# Shaping a minibinder against YncA

The target is YncA, an L-amino acid N-acyltransferase from Actinomycetes; the sequence used here may be one domain of the protein. The site is a stretch of surface made largely of loops, edged by parts of helices and a strand.

Target sequence: MTRDEMAGRCSHPARTVPGGEADGGSGGLPPAGGTAAPPGVAIRPMCEADADEVLAIYQAGLDTGDAGFETTAPGWEAFSRGKLPGLSHVAADTATGRVLGWVAASPVSSRCVYAGVVEHSVYVHPGRRTHGIGRALLTAFIAAGEDAGVWTIQAGIFPENTASLRLHEALGFRTVGVRERLGRHHGVWRDVVLMERRSTVAGR

The starting binder has 82 residues: MSLEELKSKIMDIKDEMKSLVEKAKEKNGASLDDEEFRELIREARRKMRFLANALANKHGGSGEAKELLKEVKDFMEYFDFY

Structure prediction before any mutation:
């Protein structure tokens, strides 16, 4: 059996709303989504009908150069196959139904002892990069994860993506360390900040 | 997730893994050394591990959940070679 390493899917930097989150991270554990979302935005489970908008937002984030190592978003089949069931959400405009952002997670290992450890990505539509959408998505994701027994969420974030770093800190993630020159992206070796949140309710 | 939702998602992954084996047989005449096939099976196994954890965490006291967890364990042992 060829050893398939976890490094190729290490947590990709997430693109979030620009910095300016003033509330801190205390709102990270609301009940159902929606209650933490900005006015006119609802957080709901992602579904197949969202595919084109999700992938377009993903591609727009990758095009910034600071969101992840991929250069091209995958097709929907590959995308959905790689994501954990029950943890994917979208932020939708309540008036138009348009997708404004998404969050989803992948497992970090096939070992049973790590079954509750996930890595996530969160992406916000470039025309909607206001504070609040990324926070709402990540807040809903954290709650859904704890409900499903996720005890640790990991994220790899390019140091240049300072808005994402601030968002994650505000929601209780801590910097574990900097992974130096972890991968090559458009010919340049990039550092990745590894951040992680340990649940206080799951995995007790 | 409810017990019914978890059961449905678990069955979806089982079907996915069975389908991958069938595809590998058609393409390679029952060869299992296709690296792409192995990566897809490993990915499905990771998803199954997550779902089993969620089932045990939320519904572990239920007799139905206990039976389902045993079914998953037996099924996954068949794929221990990947």
């Amino acid at each position: 059996m060829t050893r398939d390493e976890m490094a190729g899917r290490c947590s990709h930097p997430a693109r979030t709303v620009p910095g300016g989150e003033a509330d801190g991270g205390s709102g990270g554990l609301p009940p159902a989504g929606g209650t933490a979302a900005p006015p006119g935005v609802a957080i709901r489970p992602m579904c197949e009908a969202d595919a084109d908008e999700v992938l377009a937002i993903y591609q727009a984030g990758l095009d910034t150069g600071d969101a992840g190592f991929e250069t091209t978003a995958p097709g929907w089949e590959a995308f959905s196959r790689g994501k954990l069931p029950g943890l994917s959400h979208v932020a939708a405009d309540t008036a138009t139904g348009r997708v404004l952002g998404w969050v989803a997670a992948s497992p970090v290992s096939s070992r049973c002892v790590y079954a509750g450890v996930v890595e996530h990505s969160v992406y916000v539509h470039p025309g909607r990069r206001t504070h609040g959408i990324g926070r709402a998505l990540l807040t809903a994701f954290i709650a859904a994860g704890e409900d499903a027994g996720v005890w640790t969420i990991q994220a790899g974030i390019f140091p240049e993506n300072t808005a994402s770093l601030r968002l994650h800190e505000a929601l209780g993630f801590r910097t574990v360390g900097v992974r130096e020159r972890l991968g090559r992206h458009h010919g340049v070796w990039r550092d990745v900040v590894l951040m992680e949140r340990r649940s206080t309710v799951a995995g007790r | 997730m409810s017990l019914e939702e978890l059961k449905s998602k678990i069955m979806d992954i089982k079907d996915e893994m069975k389908s991958l084996v069938e595809k590998a047989k058609e393409k390679n005449g029952a060869s299992l050394d296709d690296e792409e096939f192995r990566e897809l099976i490993r990915e499905a196994r990771r998803k199954m591990r997550f779902l089993a954890n969620a089932l045990a965490n939320k519904h572990g006291g239920s007799g139905e959940a206990k039976e389902l967890l045993k079914e998953v364990k037996d099924f996954m042992e068949y794929f221990d070679f990947y």

The binder meets the site mainly through its second helix, which reaches the target's Arg81 to Leu87 segment, its Pro107 to Ala115 segment and its Asp147 to Gly149 turn. Every structure and every effect on binding described here is predicted by computation, and none is measured. Each step mutates the best design so far, called the template, and is judged against it. Mutations always refer to the binder.

## Step 1. What do E39Q and Y82I do?

The modelled interface stays about the same. Neither position, one in the second helix and one at the chain's end, touches the target steadily before or after. Elsewhere, binder Phe50 gains contact with target Pro85, while binder Glu43 stops packing against target Arg81. The template is unchanged.

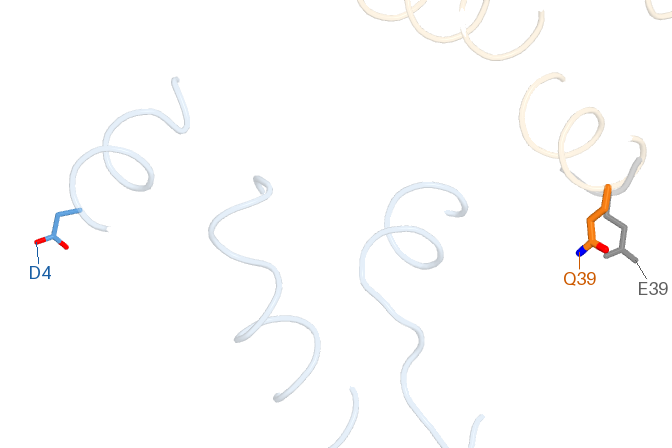
E39Q near target Asp4, with the old side chain in gray, the new one in orange and the target in blue. In every panel, a dashed line is a polar contact in that particular model; a bond that most other predictions lack is treated as absent in the text.

## Step 2. How does the binder respond to E43R and R46N?

The modelled interface deteriorates, and the variant has no reliable placement. In the template, binder Glu43 forms a salt bridge with target Arg81, and binder Arg46 lies against target Pro107, Ser109 and Ser110. Putting one arginine opposite another may cause repulsion, although the two mutations cannot be separated. Both are dropped.

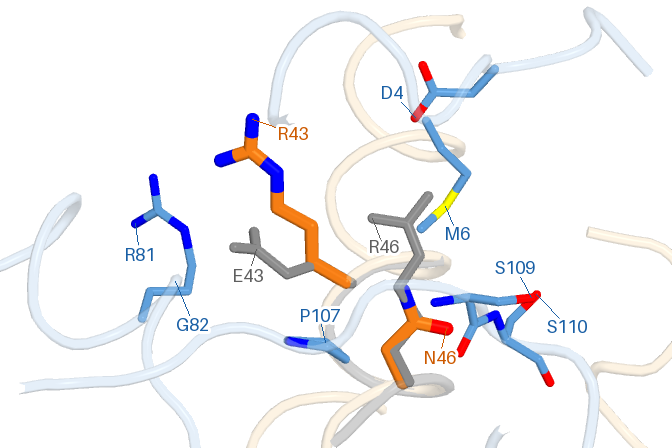
E43R and R46N laid onto the earlier pose, with target Arg81, Gly82, Pro107, Ser109 and Ser110.

## Step 3. What follows from E5T?

There is no real change in the modelled interface. Position 5, in the first helix, makes no steady target contact as glutamate or threonine, so removing its charge seems to matter little. The template stays.

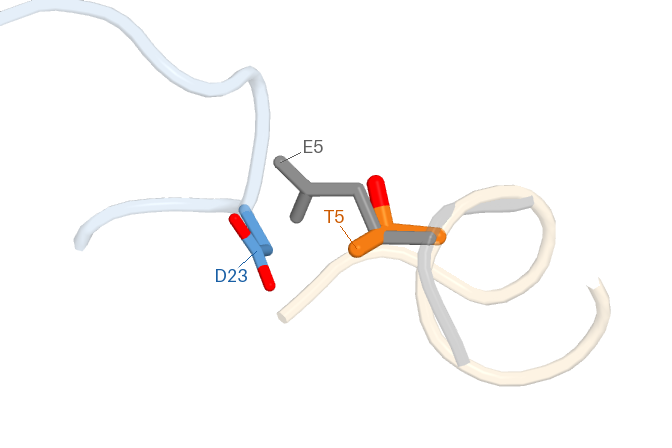
E5T with target Asp23.

## Step 4. What happens with E35H and K47W?

With this pair the modelled interface deteriorates, leaving no trustworthy pose. Binder Glu35 has no steady partner, but binder Lys47 donates a hydrogen bond to the backbone of target Arg81 and rests against target Pro85. A rigid tryptophan ring would struggle to imitate that flexible reach, making K47W the likelier cause. Neither mutation is kept.

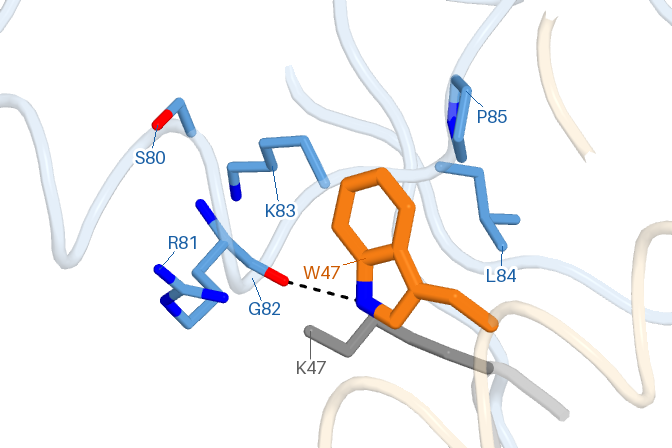
K47W with target residues Ser80 to Pro85.

## Step 5. Where do K9Y, E35Q and K47D lead?

The modelled interface deteriorates, and the binder's position becomes uncertain. Binder Lys9, in the first helix, touches target Pro85 in the template, while Glu35 lacks a steady contact. Aspartate at 47 is short and cannot donate lysine's hydrogen bond to a backbone carbonyl. That is a plausible explanation, though K9Y may contribute. All three are discarded.

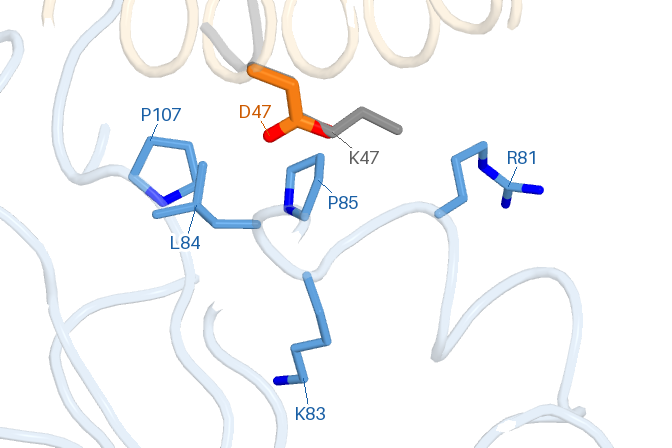
K47D laid onto the earlier pose, with target Arg81, Lys83, Leu84, Pro85 and Pro107.

## Step 6. What is the effect of Y82L?

The modelled interface holds about level. Like tyrosine and isoleucine before it, leucine at the binder's last position finds no steady partner on the target. The starting design remains the template.

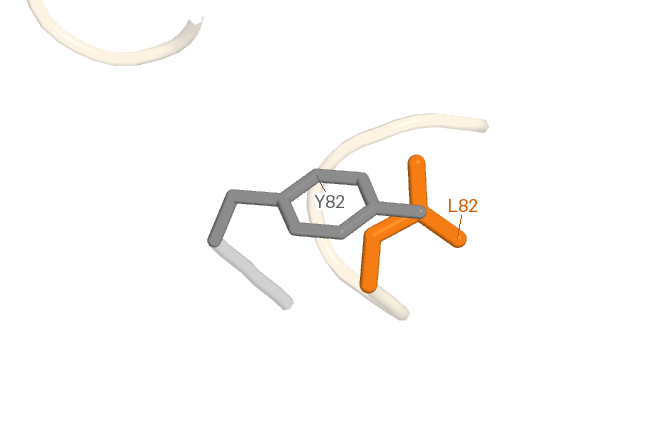
Y82L with the old binder laid onto the new pose and no target residue close enough to draw.

## Step 7. What comes of M11A and N57Y?

The modelled interface improves. Binder Asn57, in the second helix, touches only target Gly149, whereas tyrosine also reaches target Asp147 and Ala202. A broad ring suits the open surface around a glycine, which has no side chain to obstruct it. Binder Phe50 also picks up target Pro85.

Position 11 makes no steady target contact either way, so N57Y is the likelier source, though it is not tested alone. Both mutations enter the template.

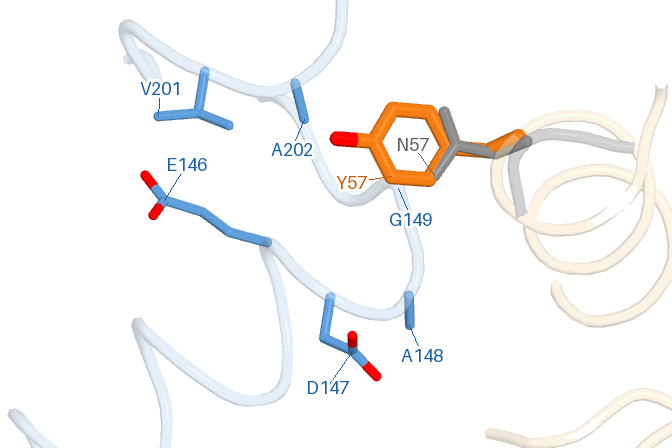
N57Y with target Glu146 to Gly149, Val201 and Ala202.

## Step 8. How do R49L and Y57I play out?

Here the modelled interface deteriorates. Binder Ile57 keeps target Gly149 but loses Asp147 and Ala202. In the second helix, Leu49 retains the arginine's contact with target Cys112 and adds Ser110, to which binder Arg46 now forms a hydrogen bond. The lost reach at 57 probably outweighs these gains, though R49L could share the blame. The template keeps Arg49 and Tyr57.

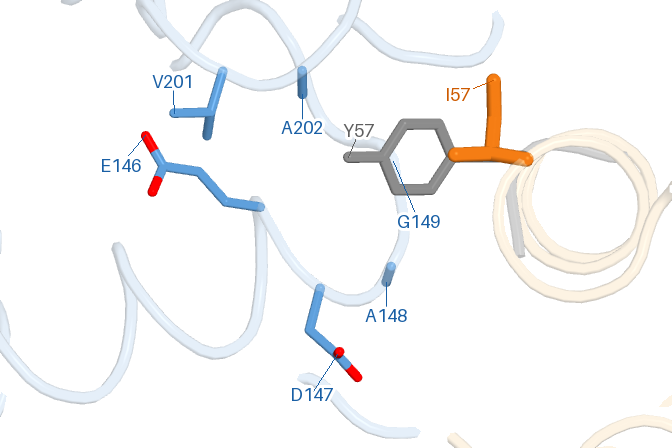
Y57I with target Glu146 to Gly149, Val201 and Ala202.

## Step 9. What do E5T and R46G bring?

The modelled interface improves greatly. Thr5 still has no steady contact and made little difference alone in step 3, which points to R46G. Binder Arg46 lies against target Pro107, Ser109 and Ser110, but glycine only grazes them.

The neighbours adjust: binder Lys47 exchanges target Pro85 for Leu84, and binder Arg49 gains a hydrogen bond to the backbone of target Ser110 and contact with Ala115. Glycine usually costs helix stability, but here removing a long side chain may let the helix settle better against the target. Both mutations are carried forward.

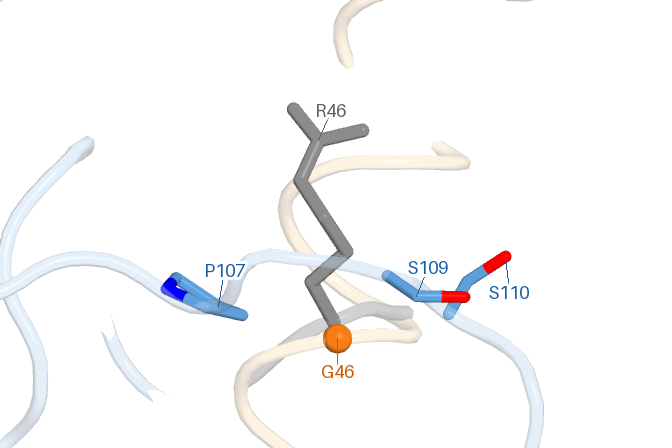
R46G with target Pro107, Ser109 and Ser110.

## Step 10. What does R49Y do?

Overall, the modelled interface is little changed, although the pose shifts. Binder Tyr49 gives up the hydrogen bond to target Ser110 and the contact with Ala115, lying instead against target Cys10, Ser110, Arg111 and Cys112. Binder Met1 and Arg42 gain contacts with target Pro85 and Ser110, respectively. Wider packing seems to offset the lost bond, and the template stands.

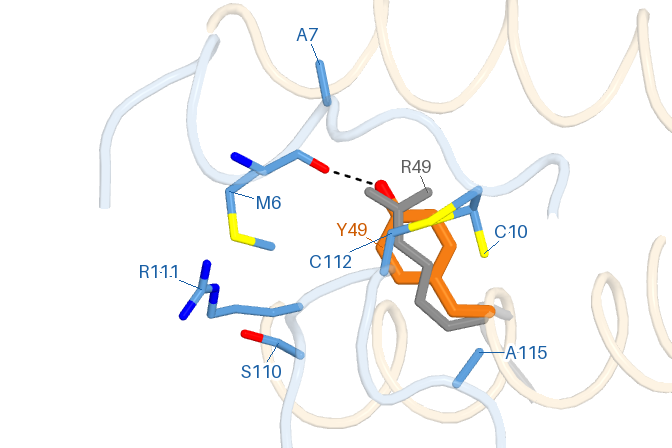
R49Y with the old binder laid onto the new pose, showing target Cys10, Ser110, Arg111, Cys112 and Ala115.

## Step 11. How does the binder take E43T?

The modelled interface improves, even though a salt bridge disappears. Binder Glu43 pairs with target Arg81 and touches Gly82, while threonine merely brushes these residues and Pro107. Binder Lys47, one helical turn away, gains target Pro85 and Pro107. Exposed salt bridges often contribute little, and a shorter side chain may give Lys47 room to settle. E43T joins the template.

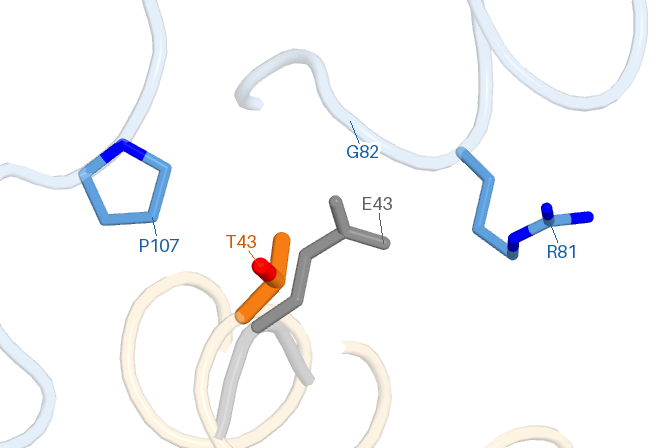
E43T with target Arg81, Gly82 and Pro107.

## Step 12. What results from L51F and A54Y?

The modelled interface deteriorates sharply. Both second-helix positions keep their partners, 51 against target Pro85 and 54 against target Ala148, but the pose shifts and binder Lys47 loses Pro85. The larger rings find no new partners and may wedge the helix out of place. Their separate effects are unknown, and both are rejected.

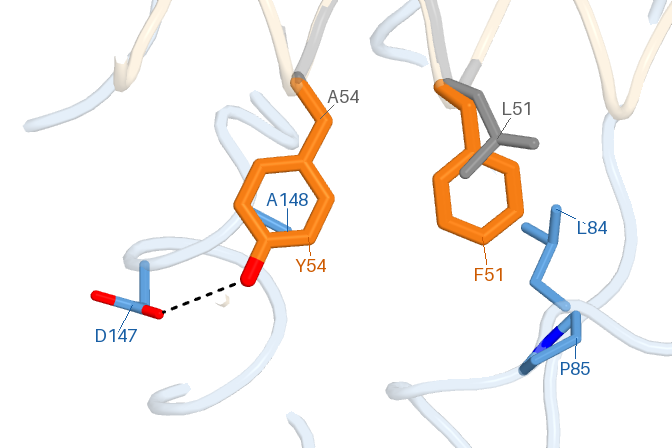
L51F and A54Y with the old binder laid onto the new pose, showing target Leu84, Pro85, Asp147 and Ala148.

## Step 13. What about L40I?

This leaves the modelled interface much as it was. Either hydrophobic side chain at this second-helix position rests against target Arg81, so the branching pattern seems unimportant. Binder Thr43 makes firmer contact with target Pro107, but the template keeps Leu40.

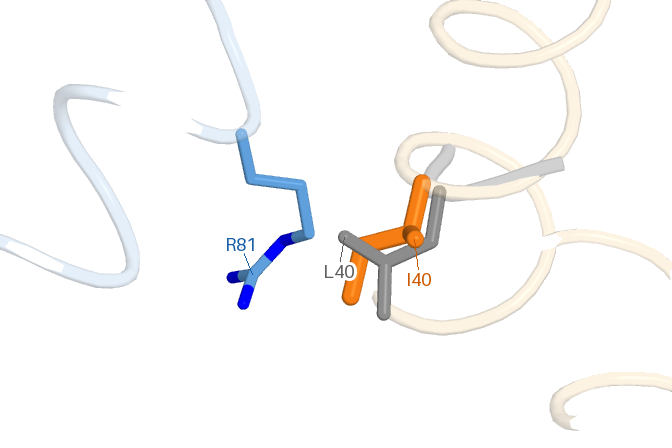
L40I with the old binder laid onto the new pose, beside target Arg81.

## Step 14. How do K25A, E35P and R49Y fare?

The modelled interface shows no clear change. Binder positions 25 and 35 have no steady target contact before or after. Tyr49 again trades the hydrogen bond and target Ala115 for packing along target Ser110, Arg111 and Cys112. None is adopted, but tolerance of even proline at 35 strengthens the suspicion that Lys47 mattered in steps 4 and 5.

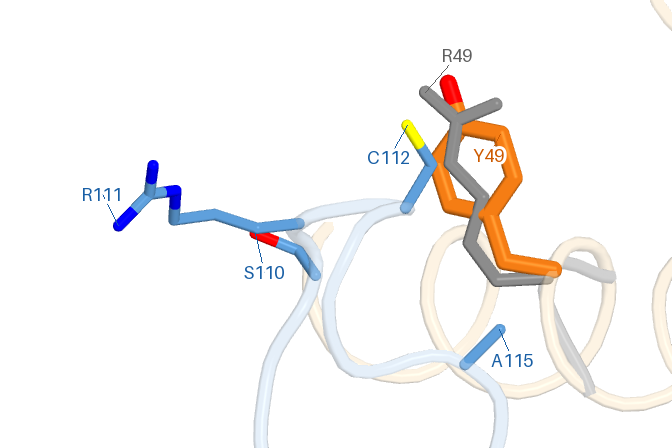
R49Y with target Ser110, Arg111, Cys112 and Ala115.

## Step 15. What follows from M1E, G46Y and K47Y?

The modelled interface deteriorates severely, and no dependable pose emerges. Binder Met1 only skims the target in the template. G46Y returns bulk to the position facing target Pro107, Ser109 and Ser110. K47Y removes the lysine that bonds to the backbone of target Arg81 and lies against Leu84, Pro85 and Pro107. Either tyrosine could be responsible, and M1E cannot be excluded. The template is retained.

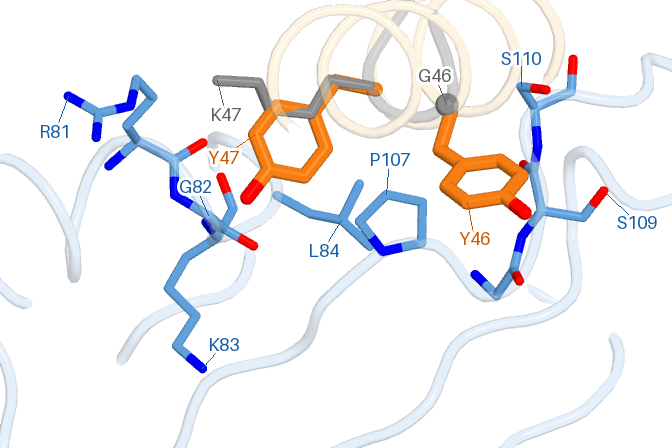
G46Y and K47Y laid onto the earlier pose, with target Arg81 to Leu84 and Pro107 to Ser110.

## Step 16. What do K9F, R45I and R49Y do?

Together they make the modelled interface improve. Binder Phe9 keeps target Pro85 and adds Gly86, a surface well suited to a flat ring. Ile45, in the second helix, preserves the arginine's contact with target Ser110, which binder Arg42 now touches too. Tyr49 loses the hydrogen bond but covers target Ser110, Arg111, Cys112 and Ala115.

R49Y brought no clear gain earlier, so K9F, R45I or the combination probably accounts for the difference. All three enter the template.

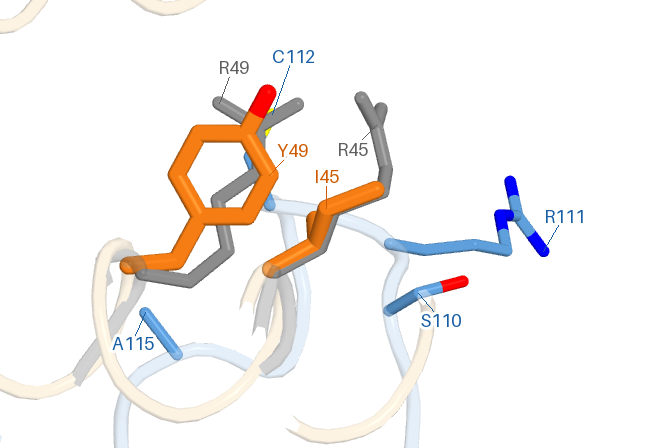
R45I and R49Y with target Ser110, Arg111, Cys112 and Ala115.

## The resulting design

The best design overall comes from step 16 and carries E5T, K9F, M11A, E43T, R45I, R46G, R49Y and N57Y. Its modelled interface is confidently placed and greatly improved over the start.

Its sequence is: MSLETLKSFIADIKDEMKSLVEKAKEKNGASLDDEEFRELIRTAIGKMYFLANALAYKHGGSGEAKELLKEVKDFMEYFDFY

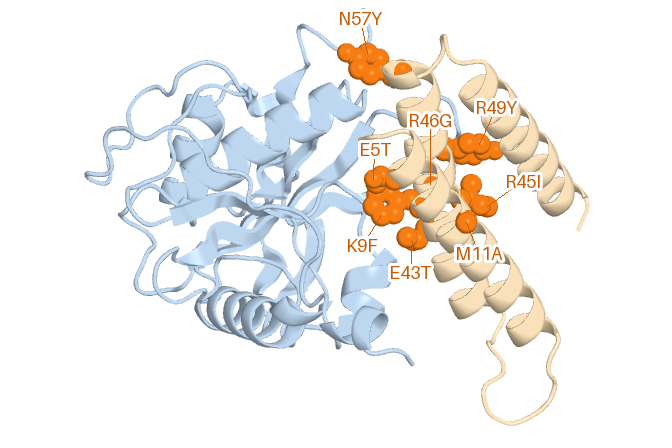
The final complex, with the target in pale blue, the binder in pale orange and the side chains that differ from the start as orange spheres.

## What this target wants from a binder

The predictions favor a helix with binder Lys47 reaching the backbone of target Arg81, and hydrophobic Phe50 against target Leu84, Leu87, Ala148 and Val150. Binder Asn53 bonds to the backbone of target Gly149, and binder Lys58 pairs with target Asp147. Phe50, Asn53 and Lys58 are never mutated, so their importance is inferred from contacts alone.

Small side chains are favored at binder positions 43 and 46, with threonine and glycine doing best. Rings appear to suit position 57, over target Gly149, and perhaps position 9, where phenylalanine covers target Pro85 and Gly86. Position 49 accepts arginine or tyrosine, and position 40 accepts leucine or isoleucine.

The predictions argue against replacing Lys47, putting arginine at 43 opposite target Arg81, restoring bulk at 46, or enlarging Leu51 and Ala54 together, though each warning rests on combined mutations. Changes at positions without steady target contact, such as 5 and 82, offer little predicted benefit.